The target is an ArsR family transcriptional regulator from Nitrososphaerota.

Target sequence: MLLQANAVFERMQENILSDEITRLFKEKDFIELNECWLLINHRETMKRILRCYGDQVKREILTTVSETPMTISKIIEKTGFPTSTIYREVDELVADGLLFRSGYSKSAKKTAVKLMALIQNMKVEIDGNHISVLVKTNNAYNDVFGI

Starting minibinder: GKKEIKKTVEKWSSILISLAKKFISTLNIDEELLKEIVELYAMFIKYLEENGAENTKTGKKIQRIYKFLKKNLEELQAN

A model of the two together, with the target as the first chain:
């Protein structure tokens, strides 16, 4: 049983293990402060988060799907940005690990992926040369992948 | 022995968790891939149950991810 699974999994892992470009939070990149709040103590992760939330279009997408999973079609409707803009920005946000797939919407002739933000809430404190980033991860993510 | 079971559980749980995280980090729809992943999870959960590891912290995490992936597969297969 496990020998068959090993062989299949190694084949699948080889096909999926391309460059680890998706940037879901790694456990070593934060310190858990309480049930839902994480202090980001990794400089590159902090930079990535701040860069994305500093971009107006990216921030509006992330805010739109922070509590409810939505298809790209619905995100376009809710944000009002052009279709090509949303597709490009969503691809970048998924690659940066700030959006993840959370289900599917199926109609008679069409299946679409639903997307959700990894971060539900964020607090940034700047005190002189020191920057602190605290994030509250989405409950849907925590319920599946949490500690 | 027990030492080999613990080593196998650690190896496979790490691999399966990584696989699920990579899966949710892509946008392409691939029902057959998701089906194979769900089947791998089901096989590993049987292994955990056969070896008394299903109620460990790791075993519970694998079961949560399995439920999530299976729900995704059911949504994808809905008529």
């Amino acid at each position: 049983m496990l020998l068959q699974a090993n062989a299949v999994f190694e084949r699948m892992q080889e096909n999926i293990l391309s460059d680890e470009i998706t940037r879901l939070f790694k456990e070593k990149d934060f310190i858990e402060l309480n049930e839902c709040w994480l202090l980001i103590n990794h400089r590159e992760t902090m930079k990535r988060i701040l860069r994305c939330y500093g971009d107006q279009v990216k921030r509006e997408i992330l805010t739109t799907v922070s509590e409810t999973p939505m298809t790209i079609s619905k995100i376009i409707e809710k944000t009002g940005f052009p279709t090509s803009t949303i597709y490009r920005e969503v691809d970048e946000l998924v690659a940066d690990g700030l959006l993840f797939r959370s289900g599917y919407s199926k109609s008679a002739k069409k299946t679409a992926v639903k997307l959700m933000a990894l971060i539900q809430n964020m607090k940034v404190e700047i005190d002189g040369n020191h920057i602190s980033v605290l994030v509250k991860t989405n409950n849907a993510y925590n319920d599946v992948f949490g500690i | 022995g027990k030492k080999e079971i613990k080593k196998t559980v650690e190896k496979w749980s790490s691999i399966l968790i990584s696989l699920a995280k990579k899966f949710i980090s892509t946008l392409n729809i691939d029902e057959e891939l998701l089906k194979e992943i769900v089947e791998l999870y089901a096989m590993f959960i049987k292994y955990l149950e056969e070896n008394g590891a299903e109620n460990t912290k790791t075993g519970k995490k694998i079961q949560r991810i399995y439920k999530f992936l299976k729900k995704n597969l059911e949504e994808l297969q809905a008529n």

The structures and binding effects described here, however plausible, are computed predictions rather than measurements.

## Trial 1: I37V+N72I

The binder's I37 rests against target M12, while N72 touches target Y104 and hydrogen-bonds to the G103 backbone. Is I37V+N72I beneficial, detrimental or neutral?

Prediction: Detrimental, so the starting design remains the baseline. Valine hardly reaches target M12, and isoleucine cannot make the G103 bond. Either loss could matter.

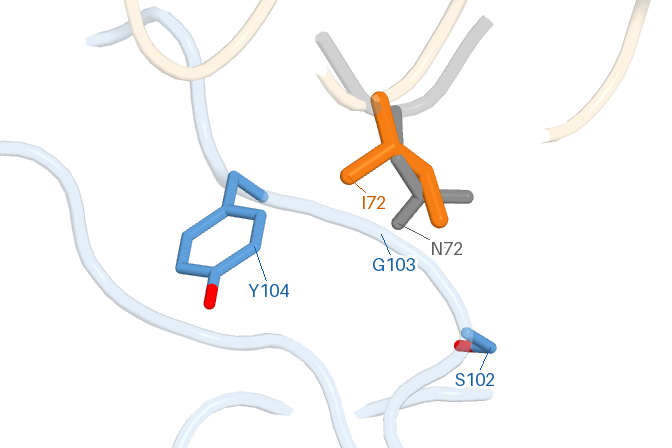
N72I beside target S102, G103 and Y104, with the old side chain gray, the new one orange and target residues blue. In every panel, a dashed line is a polar contact in that particular model; only those that persist from model to model count as bonds in the text.

## Trial 2: W12Q+F23Y

Binder W12 covers target A5, N6 and F9, and F23 contacts target R101. Does W12Q+F23Y reduce affinity?

Prediction: No, it raises it, and both mutations join the baseline. Q12 touches target M1 instead. Y23 keeps the R101 contacts and adds a hydrogen bond to target Y104, so its hydroxyl plausibly contributes.

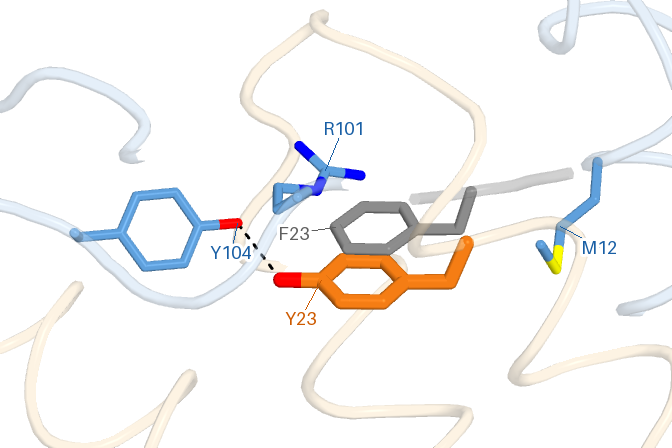
F23Y with target M12, R101 and Y104.

## Trial 3: I29Q+R64I

The binder's loop residue I29 nestles against target Y104, T111 and V113, and R64 hydrogen-bonds to the target backbone at D143 and G146. Does I29Q+R64I bind more strongly or weakly than the baseline?

Prediction: More weakly. Q29 only grazes target R101 and T111, while I64 trades its hydrogen bonds for contact with target V144. Both sites may prefer their original chemistry.

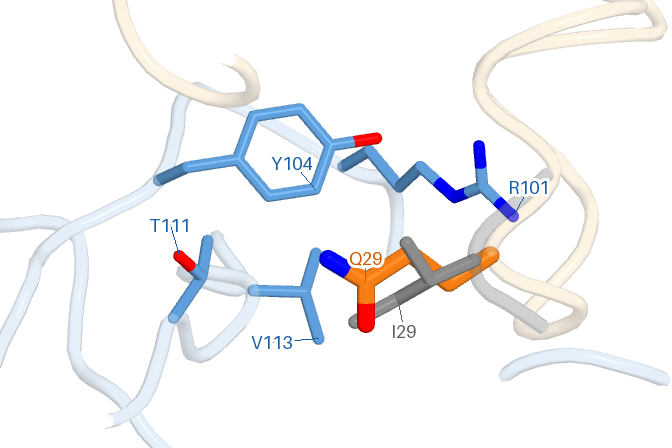
I29Q with target R101, Y104, T111 and V113.

## Trial 4: T26G+L40N

Binder T26 touches target I16 and hydrogen-bonds to R101, while L40 lies against target Q4, A5 and V8. Verdict on T26G+L40N?

Prediction: Beneficial, and both mutations carry forward. G26 bonds to target R101 through its backbone, and N40 touches target Q4 and hydrogen-bonds to the A5 backbone. That polar anchor may help, as may glycine's flexibility in the loop.

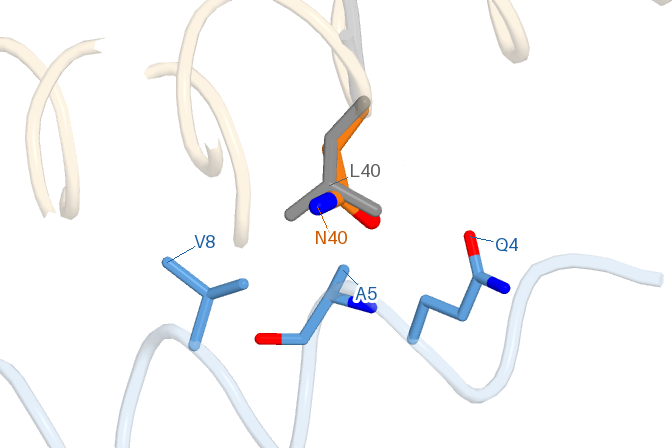
L40N with target Q4, A5 and V8.

## Trial 5: L19A+Y23E

In the binder's first helix, L19 meets target V8 and F9, and Y23 meets target R101 and Y104. Is L19A+Y23E harmful or helpful?

Prediction: Harmful. A19 touches target M12 instead, and E23 forms a salt bridge with target R101 but loses Y104. The charge pair apparently cannot repay the lost contacts.

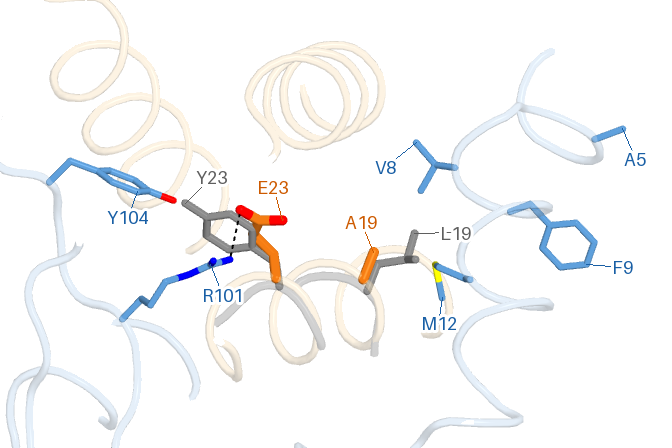
L19A+Y23E with target V8, F9, M12, R101 and Y104.

## Trial 6: R64V+L76F

In the binder's third helix, R64 bonds to target D143 and G146, and L76 contacts target Y104 and K106. Which label fits R64V+L76F: beneficial, detrimental or neutral?

Prediction: Strongly detrimental. V64 merely brushes target D143 and V144, while F76 meets target Y104 and T111 but loses the K106 bond. Missing hydrogen bonds are a likely cost.

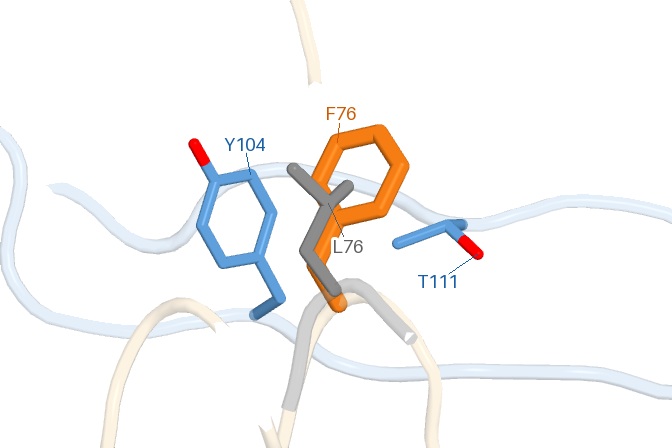
L76F with target Y104 and T111.

## Trial 7: S25W+N72H

Binder S25 scarcely reaches target V94, and N72 contacts target G103 and Y104. Does S25W+N72H reduce affinity?

Prediction: Yes, it reduces it. W25 gains hydrogen bonds to the target backbone at G97 and L99. H72 spreads along target R101 to Y104 but, like isoleucine earlier, loses the G103 bond, which may outweigh the gains.

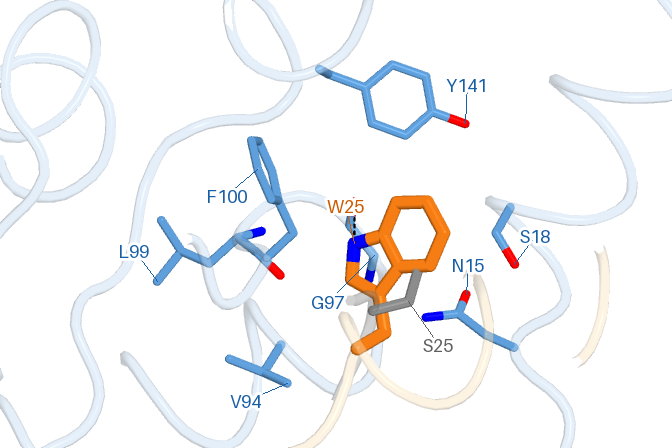
S25W with target V94, G97, L99, F100 and Y141.

## Trial 8: L27D+F68Q

Binder L27 sits against target V94 and L115, and F68 against target S102 and V144. Is L27D+F68Q a stronger or weaker binder than the baseline?

Prediction: A much weaker one, with no reliable bound arrangement to inspect. Making two hydrophobic contact residues polar is the probable cause.

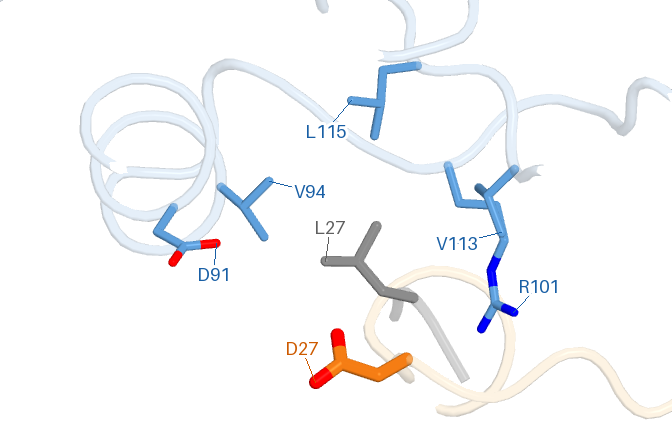
L27D with target D91, V94 and L115.

## Trial 9: L19K+E75Y

Binder L19 touches target V8 and F9, while E75 hydrogen-bonds to the target's Y104 backbone. Verdict on L19K+E75Y?

Prediction: Strongly detrimental. Y75 lies along target Y104 to K106, but K19 only skims target M12, and binder N72 loses its bond to target G103. Lysine's charge probably suits the hydrophobic patch poorly.

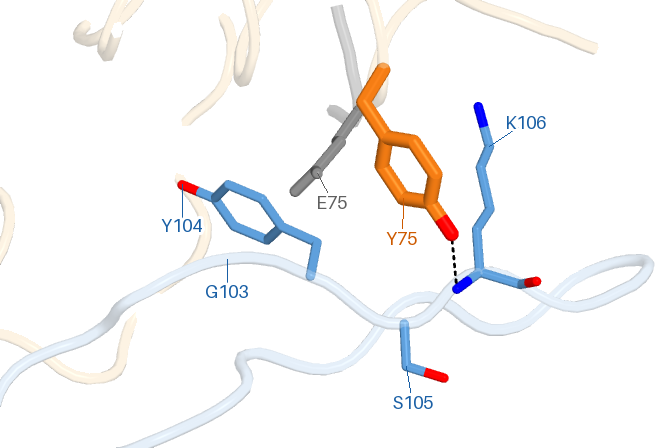
E75Y with target G103, Y104, S105 and K106.

## Trial 10: L19I+F44E

Binder L19 leans on target V8 and F9, whereas F44 makes no lasting target contact. Is L19I+F44E harmful or helpful?

Prediction: Neither; roughly neutral, so the baseline stands. I19 keeps both contacts and adds target M12, and E44 stays off the interface. Isoleucine seems similar enough to replace leucine.

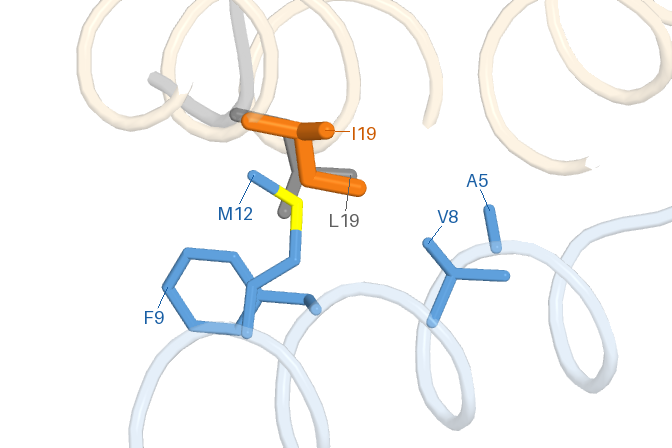
L19I with target V8, F9 and M12.

## Trial 11: K22M+M43Q

Binder K22 lies across target F9 and M12, and M43 grazes target M1. Is K22M+M43Q best called beneficial, detrimental or neutral?

Prediction: Detrimental, by a wide margin. Yet M22 adds target Q13 and I16, and Q43 settles against target M1. These contacts do not explain the drop.

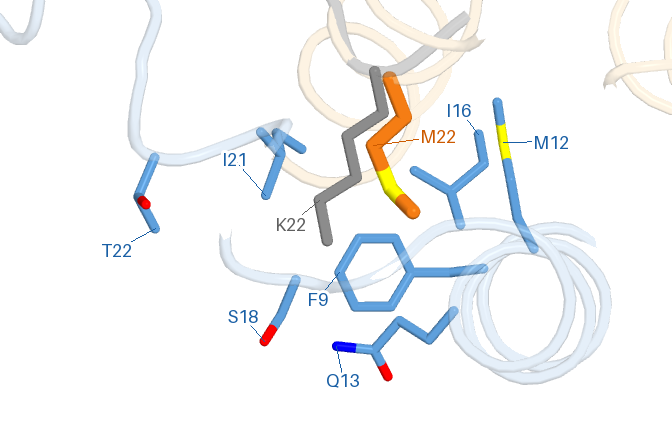
K22M with target F9, M12, Q13 and I16.

## Trial 12: S25M+L76D

Binder S25 brushes target V94, while L76 touches target Y104 and bonds through its backbone to K106. Does S25M+L76D reduce affinity?

Prediction: Yes, sharply, and the binder cannot be placed with confidence. Aspartate may sit poorly against the target's Y104 ring, or methionine may be too bulky.

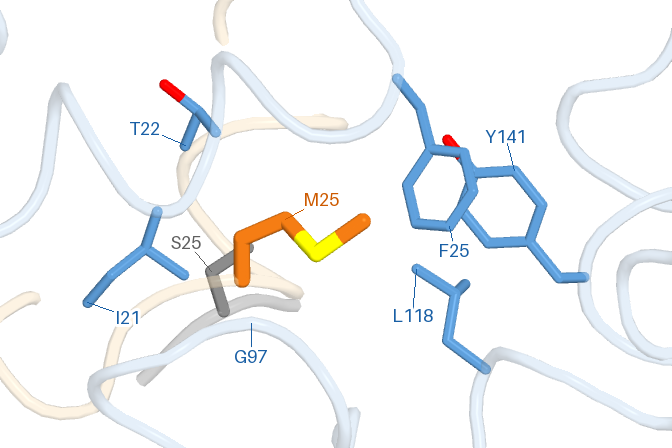
S25M with target I21, T22, F25 and Y141.

## Trial 13: Q12M+I37M

Binder Q12 now has no consistent target partner, and I37 just reaches target V8. Is Q12M+I37M a stronger or weaker binder than the baseline?

Prediction: Neither; it binds about equally and is not kept. The methionines at 12 and 37 meet target F9 and M12 respectively, contacts that seem to add little.

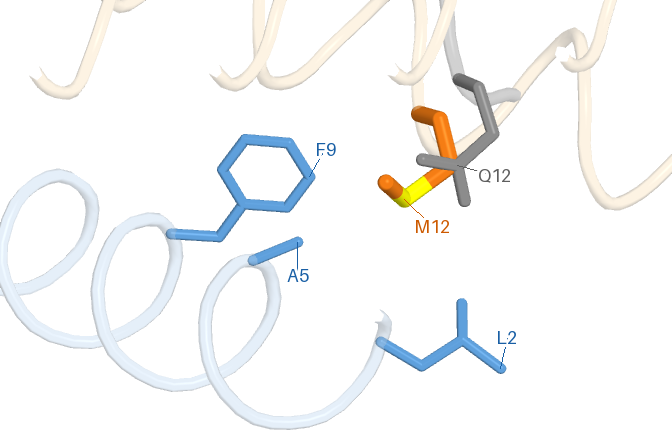
Q12M with target L2, A5 and F9.

## Trial 14: K22L+N40L

Binder K22 contacts target F9 and M12, while N40 touches target Q4 and bonds to the A5 backbone. Verdict on K22L+N40L?

Prediction: Strongly detrimental. L22 retains only target F9, and L40 meets target Q4, A5 and V8 without the hydrogen bond. Alongside trials 4 and 11, this suggests that polar groups matter at these positions.

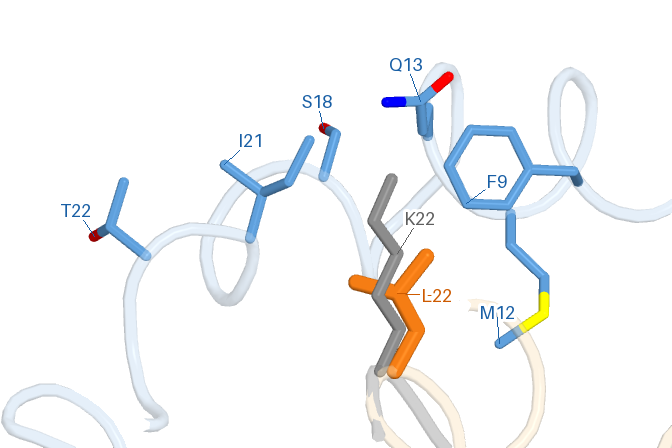
K22L with target F9, M12 and Q13.

## Trial 15: K21R+I37L

Binder K21 rests on target F145, and I37 skims target V8. Does K21R+I37L harm or help the complex?

Prediction: Neither, and the baseline is unchanged. R21 keeps target F145, and L37 meets target M12. Both swaps preserve side-chain character, which probably explains the tie.

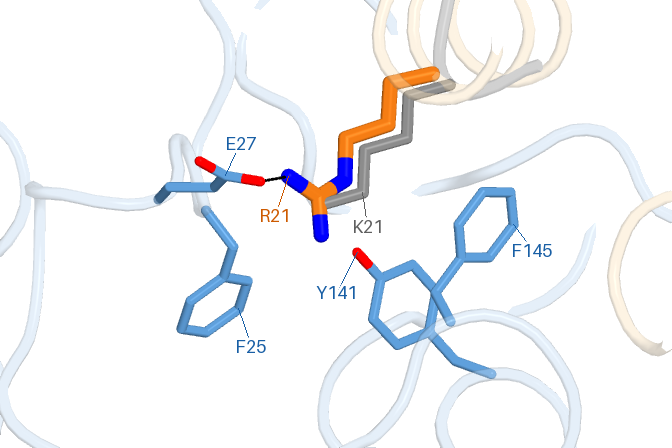
K21R with target F25, E27, Y141 and F145.

## Trial 16: L27R+F44M

Binder L27 touches target V94 and L115, while F44 has no stable partner on the target. Beneficial, detrimental or neutral for L27R+F44M?

Prediction: Neutral, and not adopted. M44 stays uninvolved. R27 contacts target I72, V113 and L115 and forms a salt bridge with D91, which may offset losing V94.

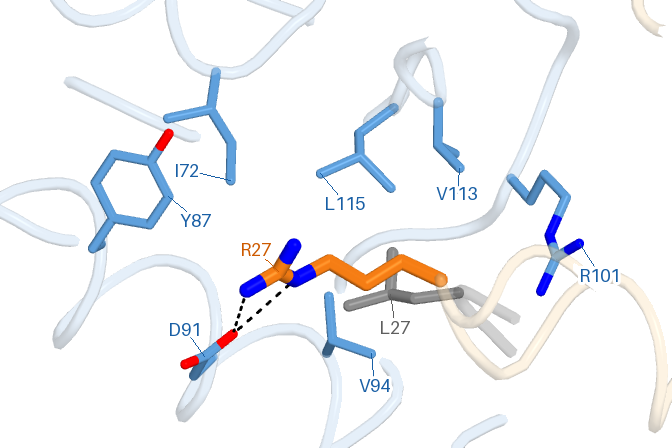
L27R with target I72, D91, V113 and L115.

## Trial 17: L19F+L27E

Binder L19 faces target V8 and F9, and L27 faces target V94 and L115. Does L19F+L27E reduce affinity?

Prediction: Yes, greatly, and no dependable binding geometry emerges. Phenylalanine may crowd its site, and glutamate, like aspartate before it, may be repelled by target D91.

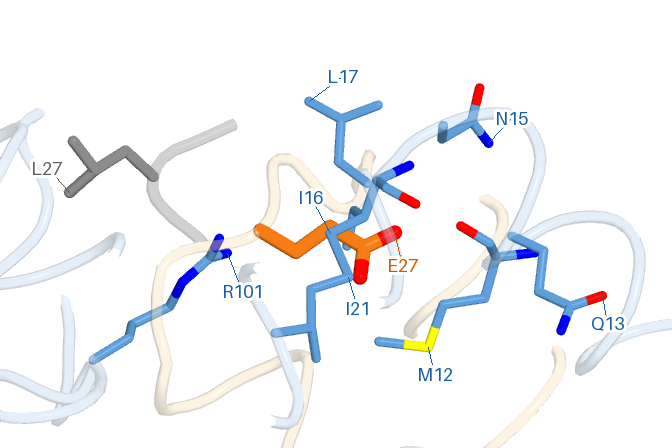
L27E, with the variant laid onto the baseline's pose, near target M12, I16 and R101.

## Trial 18: Q12D+L27M

Binder Q12 lacks a persistent contact, while L27 sits on target V94 and L115. Is Q12D+L27M a stronger or weaker binder than the baseline?

Prediction: Neither; it binds comparably and is not retained. D12 touches target L2, and M27 keeps leucine's partners while adding target I72. Methionine appears to fill the same hydrophobic role.

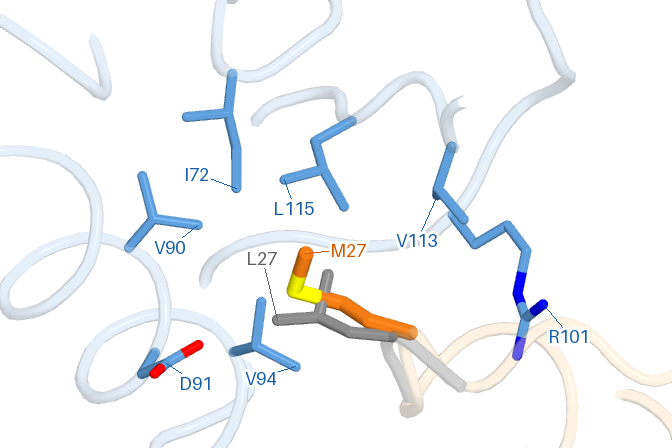
L27M with target I72, V94 and L115.

## What the target wants

The best design carries W12Q+F23Y+T26G+L40N and is predicted to bind far better than the start, with a confidently modelled interface.

Final sequence: GKKEIKKTVEKQSSILISLAKKYISGLNIDEELLKEIVENYAMFIKYLEENGAENTKTGKKIQRIYKFLKKNLEELQAN

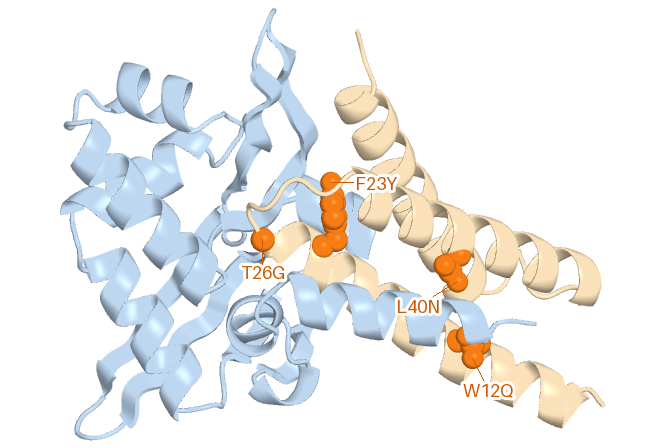
The final complex, with the target pale blue, the binder pale orange and the W12Q+F23Y+T26G+L40N side chains as orange spheres.

Because mutations came in pairs, individual preferences are inferences. Along the target's N-terminal helix, the predictions favor leucine or isoleucine at binder position 19, lysine at 22 and asparagine at 40. Around the target's strands, they favor tyrosine at 23, glycine at 26 and a hydrophobic residue at 29, while 27 accepts leucine, methionine or arginine. Binder I24, never varied, adds a backbone bond to target R101.

In the binder's third helix, the predictions favor R64 and N72 for hydrogen bonds to the target backbone, and F68 and L76 for hydrophobic contact. They argue against acids at 27 or 76, bulk at 25, and tiny, charged or aromatic residues at 19. They also disfavor trading a hydrogen bond to the target backbone for extra packing.